The target is the ribonuclease P protein component from Bacteroidia.

Target sequence: MIQIRHTFPPEERLKGVREISGLFTAGQSFLVYPVKVVWMLTDSHQTVPVRAAFSVSKKNFKKAVHRNLLKRRMKEAYRLQKHQLVMAAGEKKMICMFVYIAKEELPYPVIEKSLITATSRLGRNLKQATLK

Starting nanobody, numbered sequentially: QVQLVESGGGSAQPGGSLRLSCAVSGSNFDDQPMGWFRQAPGKQRELVARIIEIVDLINYADSVKGRFTISRDNGWNTVYLQSNSLKPEDSAVYYCNVVVRYLGSERLYNYWGQGTQVTVSS

Structure prediction before any mutation:
Amino acid sequence: MIQIRHTFPPEERLKGVREISGLFTAGQSFLVYPVKVVWMLTDSHQTVPVRAAFSVSKKNFKKAVHRNLLKRRMKEAYRLQKHQLVMAAGEKKMICMFVYIAKEELPYPVIEKSLITATSRLGRNLKQATLK
Amino acid sequence: QVQLVESGGGSAQPGGSLRLSCAVSGSNFDDQPMGWFRQAPGKQRELVARIIEIVDLINYADSVKGRFTISRDNGWNTVYLQSNSLKPEDSAVYYCNVVVRYLGSERLYNYWGQGTQVTVSS
């Protein structure tokens, strides 16, 4: 039985340059404004069903403090919703990335609503997807 | 309609430098992977360098690390490859590439330039 957790430990973090590059060159994407989601099934030997990364465009936000705030807001919302992805995965493995694309600093409730919708949609995509 | 125009190829001596440029029109999204591939006669096309601006990611082939630098012009859809310390084995046709996903589409589109020849004499 998988225990529901609201943490975001290191093994659930997507970090590899080659994996992130592959995600953007071969993955699927969708938009739930202000967040763009890029995702794909993986055959990696990751120990968890889903690894995730978060990004904020330097083009839109030049100061690191603003980018870190927006990343933190997305991560917080994800931690609270990620159980949907764990439940949907079964034996499948996924990598994904959440990219903040708005040009303004939006408040947490807006970002949270986006992440709730995005993770629900990821869960449906994960159930339907097959690794080929 | 996406179009890519490469320039800056040519001949160099070993240890020399060339700067390749690729202007991309018809698309302007920060999340587009852009990069350079190369193909020598009798070999498969291989990745040289890729940049993904929106996630601040740069990936180099092991064979060019420390010698080549990829960069992208701010506010313009142009990617550069600064190729230093050139070796005869760097001789190839270099192709600019962009990967595009249109909003609402599940399909990825790879667009390629015509290629520019780099020749490093021995």
């Amino acid at each position: 039985m998988i225990q529901i957790r609201h943490t975001f430990p290191p093994e659930e973090r997507l970090k590899g340059v080659r994996e992130i590059s592959g995600l953007f060159t071969a993955g699927q994407s969708f938009l739930v404004y202000p967040v763009k989601v890029v995702w794909m099934l993986t055959d990696s030997h990751q120990t968890v069903p889903v690894r995730a990364a978060f990004s904020v465009s330097k083009k839109n936000f030049k100061k690191a403090v603003h980018r870190n705030l927006l990343k933190r807001r997305m991560k917080e919302a994800y931690r609270l919703q990620k159980h949907q992805l764990v439940m949907a995965a079964g034996e499948k493995k996924m990598i994904c990335m959440f990219v903040y694309i708005a040009k303004e600093e939006l408040p947490y409730p807006v970002i949270e609503k986006s992440l709730i919708t995005a993770t629900s949609r990821l869960g449906r995509n994960l159930k339907q997807a097959t690794l080929k | 309609q996406v179009q890519l125009v490469e320039s800056g190829g040519g001949s160099a001596q070993p240890g020399g430098s060339l700067r390749l440029s690729c202007a991309v029109s018809g698309s302007n999204f920060d999340d587009q992977p852009m990069g350079w591939f190369r193909q020598a006669p009798g070999k498969q096309r291989e990745l040289v360098a890729r940049i993904i601006e929106i996630v601040d990611l740069i990936n180099y082939a092991d064979s060019v690390k420390g010698r080549f630098t990829i960069s992208r012009d701010n506010g313009w859809n142009t990617v550069y490859l600064q190729s230093n310390s050139l070796k005869p084995e760097d001789s190839a046709v270099y192709y600019c590439n962009v990967v595009v996903r249109y909003l609402g589409s599940e399909r990825l589109y790879n667009y390629w330039g015509q290629g520019t020849q780099v020749t490093v004499s021995s």

Every structure and binding outcome here is a computational prediction, not a measurement.

## Mutant 1: I52F+V55L+L57F

In the starting design, our first baseline, these CDR2 residues cover a largely hydrophobic target patch: I52 meets S21 and F24, V55 meets F24, S55 and M97, and L57 meets V17 and I20. The mutant is predicted to be a severely compromised binder. No reliable complex emerges, perhaps because three larger side chains overcrowd the patch.

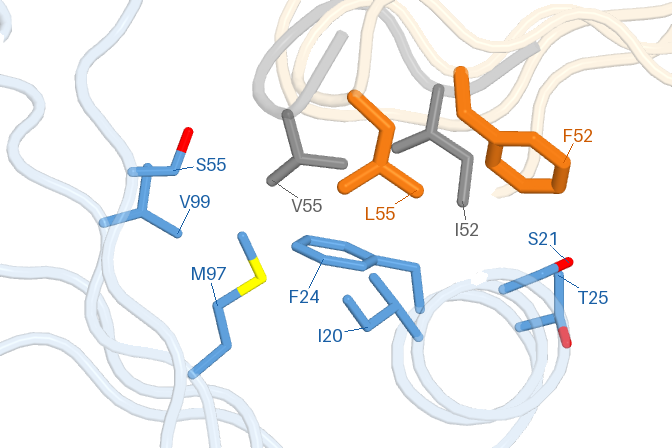
V55L and I52F near target I20, F24 and M97, with old side chains gray, new ones orange and target residues blue. The close-ups each come from a single predicted structure, whose polar contacts are dashed; the text goes by what most predictions agree on, which may be fewer bonds.

## Mutant 2: D30Y+P33Q+V99I

In CDR1, D30 bonds to target S57 and K59, and P33 rests against F24 and T25. Binder V99, in CDR3, also touches T25. The modelled mutant engages less strongly than the baseline. Y30 reaches target I101 and Q33 hydrogen-bonds to the F24 backbone, but I99 loses T25. Forfeiting salt bridges, at both D30 and neighbouring D31, may contribute.

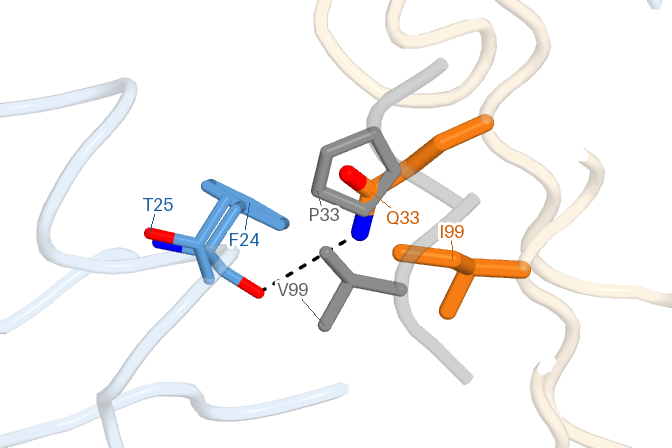
P33Q and V99I beside target F24 and T25.

## Mutant 3: D31F+I52V+L103F

D31 pairs with target K36, I52 touches S21 and F24, and CDR3's L103 has no stable partner. These substitutions make for a much worse predicted binder. The pose is uncertain, though trimming I52 could plausibly loosen the hydrophobic fit.

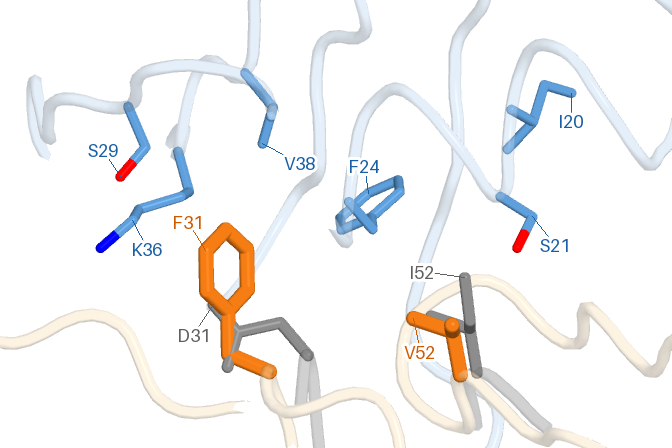
D31F and I52V with target S21, F24 and K36.

## Mutant 4: I54R+D56F

In CDR2, I54 contacts target F24, S57 and V99, while D56 pairs with K58. The computed verdict is sharply reduced binding. There is no dependable pose, but arginine probably suits a greasy site flanked by lysines poorly.

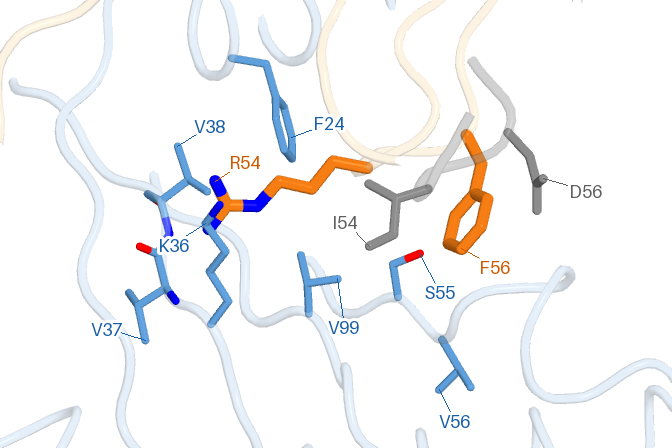
I54R and D56F, overlaid on the earlier pose, near target F24, K36 and V99.

## Mutant 5: R50I+E106N

CDR2's R50 hydrogen-bonds to target S21 and touches T25, while CDR3's E106 only grazes Q28. The pair appears to leave predicted binding about the same, so the baseline stays. I50 hardly reaches the target and N106 makes no lasting contact, but binder N59 now bonds to S21, possibly compensating.

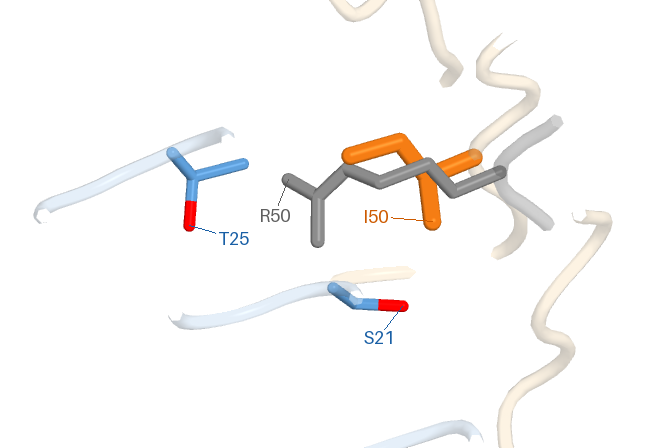
R50I beside target S21 and T25.

## Mutant 6: D31N+R50V+L108K

D31 pairs with target K36, R50 meets S21 and T25, and CDR3's L108 touches A26. In the model, this mutant is roughly equivalent to the baseline and is not adopted. N31 loses the salt bridge, V50 makes only glancing contact, and K108 lies against T25 and A26. Neither original charge seems essential, although new S21 contacts from binder L57 and N59 may offset the losses.

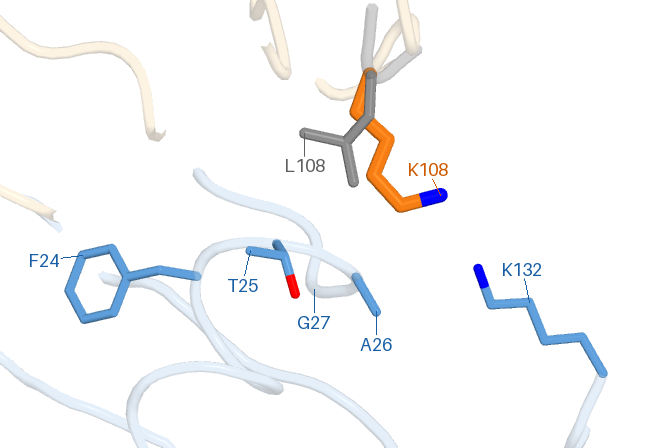
L108K near target T25 and A26.

## Mutant 7: R50Q+V55M

R50 bonds to target S21, and V55 sits against F24, S55 and M97. The mutant is predicted to engage less strongly than the baseline. Q50 keeps the hydrogen bond, while M55 touches I20 and M97 but leaves F24. Since position 50 has tolerated changes, I suspect the longer methionine disturbs CDR2's fit.

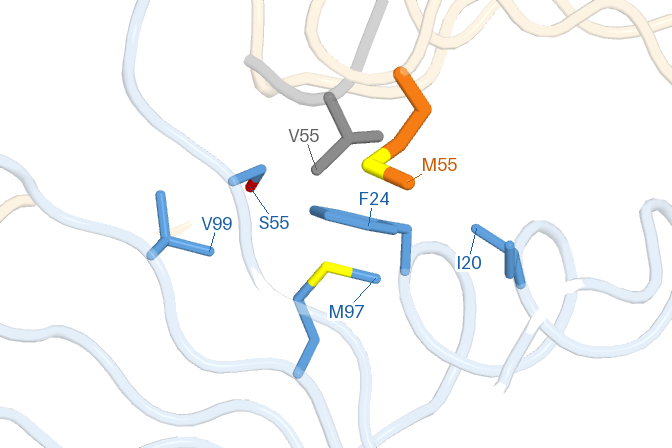
V55M among target I20, F24 and M97.

## Mutant 8: D30E+I54L

D30 bonds to target S57 and K59, and I54 touches F24, S57 and V99. These substitutions make for a better predicted binder, which becomes the baseline. E30 retains the K59 salt bridge, L54 keeps only V99, and binder D31 loses K36. The contacts don't explain the gain.

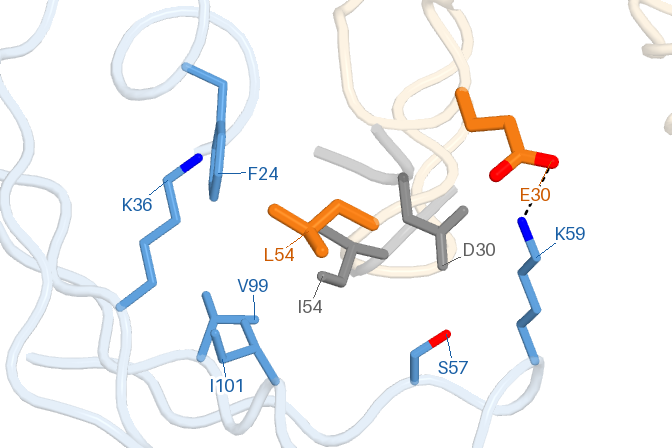
I54L and D30E near target F24, K59 and V99.

## Mutant 9: E30D+L54V

E30 pairs with target K59, and L54 touches V99. The predicted verdict is reduced binding. The pose shifts, with D30 touching K59 without a salt bridge and V54 meeting F24 instead of V99. Shortening both side chains may cost useful reach.

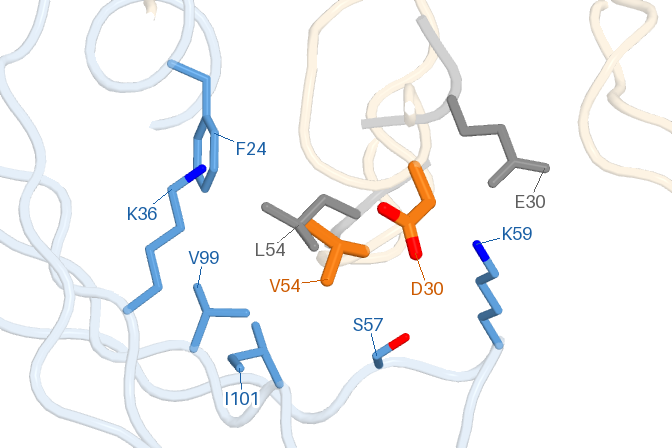
L54V and E30D near target F24, K59 and V99.

## Mutant 10: L54W+L57Y

L54 touches target V99, while L57 covers V17, I20 and S21. The pair appears to impair modelled binding severely. No credible pose results. As in mutant 1, aromatic rings may be too bulky for these aliphatic positions.

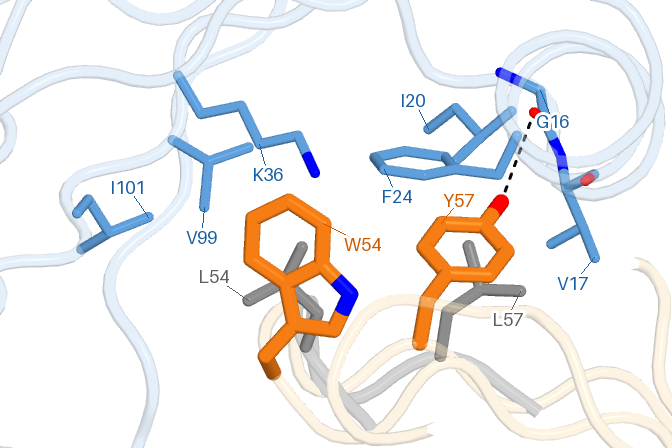
L54W and L57Y with target V17, I20 and V99.

## Mutant 11: R50N+E106H

R50 contacts target S21 and T25, and E106 brushes Q28. This mutant behaves as a compromised binder in the prediction. N50 still bonds to S21 and H106 still brushes Q28, but binder I52 loses S21. The cause is unclear, though, as in mutant 7, keeping that hydrogen bond is not enough.

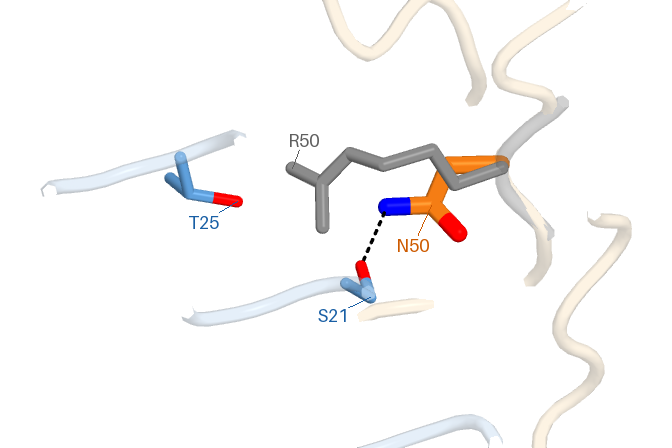
R50N beside target S21 and T25.

## Mutant 12: E30Q+R101T+E106M

E30 pairs with target K59, CDR3's R101 hydrogen-bonds to S29 and the G27 backbone, and E106 skims Q28. The modelled mutant engages less strongly than the baseline. Q30 keeps a neutral hydrogen bond to K59, and T101 scarcely reaches the target. M106 gains a backbone bond to S29 and contact with F30, which apparently cannot offset the lost salt bridge and arginine bonds.

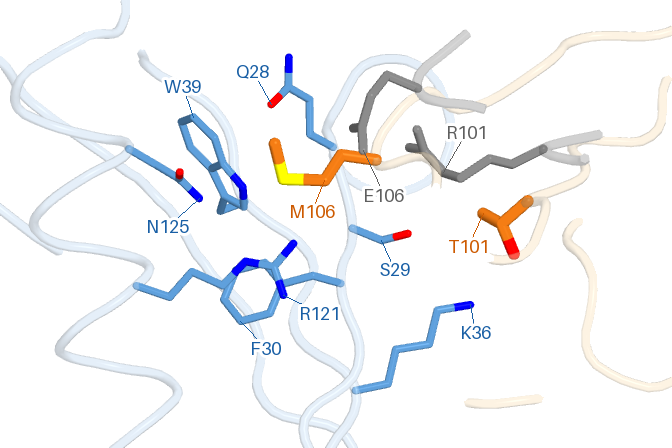
E106M and R101T near target Q28, S29 and F30.

## Mutant 13: Y102F+L108P

In CDR3, Y102 has no consistent target contact and L108 touches A26. The pair makes for a better predicted binder and is carried forward. F102 stays unengaged, while P108 meets T25 and A26. Binder R101 gains a bond to the F24 backbone, and E106 pairs backbone to backbone with S29. Proline may hold the loop in a helpful shape, though its effect is not isolated.

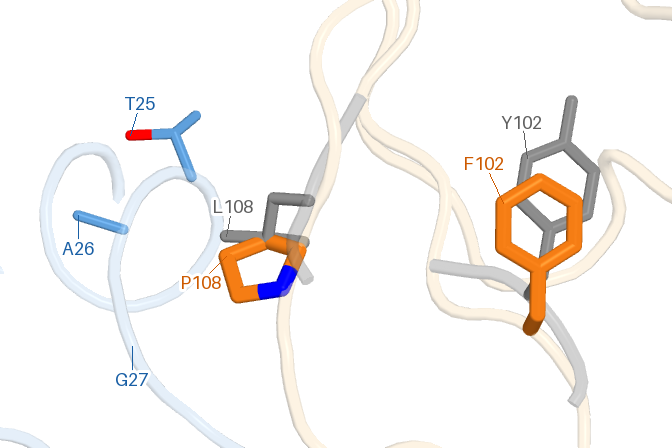
L108P and Y102F with target T25, A26 and G27.

## Mutant 14: D31L+I52A

D31 pairs with target K36 in this baseline, and I52 touches S21 and F24. The computed verdict is greatly reduced binding. Neither new side chain holds a contact. Because D31N was tolerated in mutant 6, the likelier cause is the gap alanine leaves beside F24.

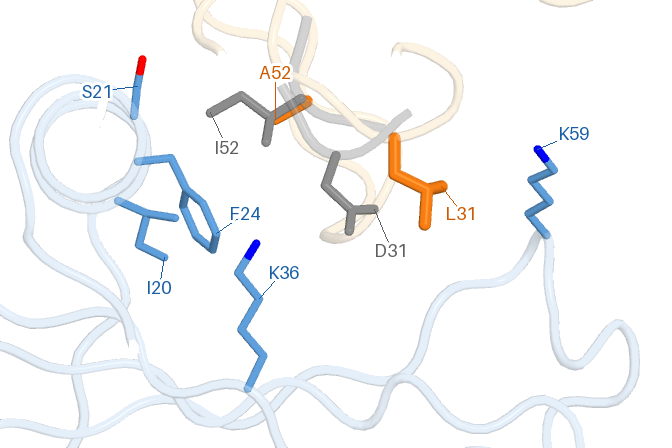
I52A and D31L near target S21, F24 and K36.

## Mutant 15: D31G+L57P

D31 bridges to target K36, while L57 lies along the helix at V17, I20 and S21. The substitutions appear to impair predicted binding badly. The pose is unreliable. Proline could distort CDR2 while removing leucine's reach, and glycine could loosen CDR1.

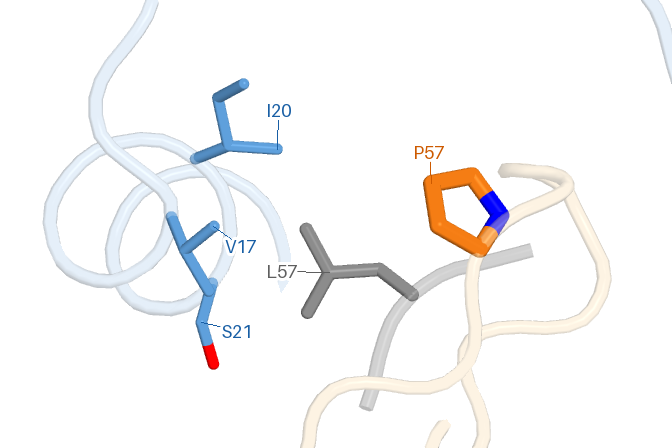
L57P beside target V17, I20 and S21.

## Mutant 16: R101H+E106D

R101 bonds to the target backbone at F24 and G27. E106 has its backbone bond to S29 and a salt bridge to R121. The mutant is modelled as a compromised binder. H101 keeps only the F24 bond and D106 merely grazes Q28, suggesting that the shorter side chains cannot span this network.

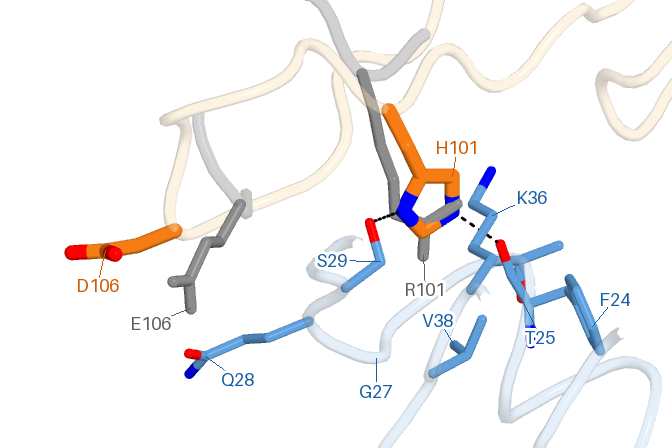
R101H and E106D near target F24, G27 and S29.

## Mutant 17: P33V+M34L+V55I

P33 touches target F24, neighbouring M34 has no regular target contact, and V55 meets F24, S55, M97 and V99. The mutant is predicted to engage more strongly and becomes the baseline. V33 covers F24 and T25, L34 remains uninvolved, and I55 keeps valine's partners. Binder L54 gains F24, and E30 switches from K59 to K36. Snugger packing around F24 is a plausible explanation.

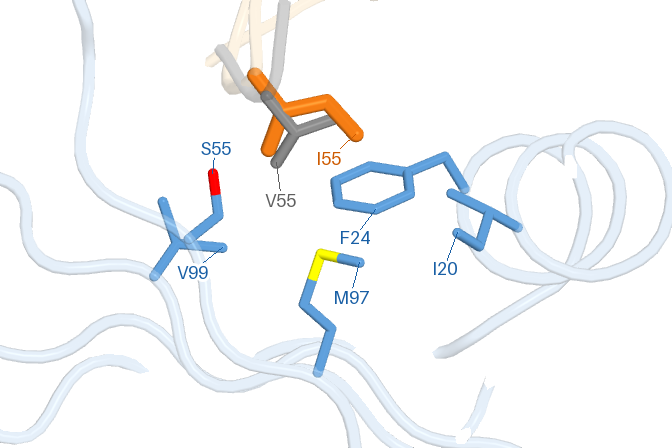
V55I among target F24, S55, M97 and V99.

## Mutant 18: V33I+D56Y+P108A

V33 contacts target F24 and T25, D56 skirts S57 and K59, and P108 rests on A26 and G27. These substitutions make for a far worse predicted binder. I33 keeps its partners and Y56 reaches K58, but A108 is left with marginal contact. Binder L54 loses F24, and both it and E30 lose K36. Several loops may have been unseated together.

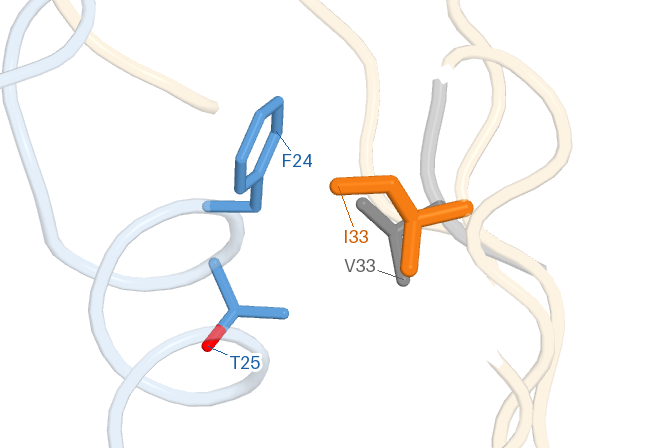
V33I beside target F24 and T25.

## What this target wants

The best design is mutant 17, carrying D30E+P33V+M34L+I54L+V55I+Y102F+L108P, with a confidently modelled interface and far better predicted binding than the start.

Final sequence: QVQLVESGGGSAQPGGSLRLSCAVSGSNFEDQVLGWFRQAPGKQRELVARIIELIDLINYADSVKGRFTISRDNGWNTVYLQSNSLKPEDSAVYYCNVVVRFLGSERPYNYWGQGTQVTVSS

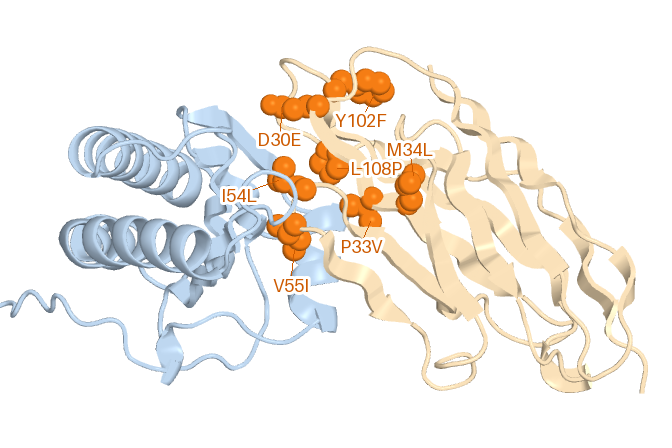
The final complex, target pale blue and binder pale orange, with side chains that differ from the start as orange spheres.

Substitutions always came in groups, so individual preferences are inferences. The predictions favor medium-sized aliphatic side chains around target F24: binder V33, I52, L54 and I55, with L57 extending the patch to V17 and I20. Every mutant altering position 52 or 57 fares far worse.

Around that core, they favor glutamate at binder position 30, near target K36 and K59, and a long arginine at 101 to bond with S29 and the F24 and G27 backbone. E106 supplies a salt bridge to target R121, and P108 fits against A26 and G27. Binder positions 31 and 50 seem more forgiving, though only some replacements are tolerated.

The predictions argue against aromatics at binder positions 52, 54, 56 and 57, arginine at 54, proline at 57, and shorter side chains at 52 or 101.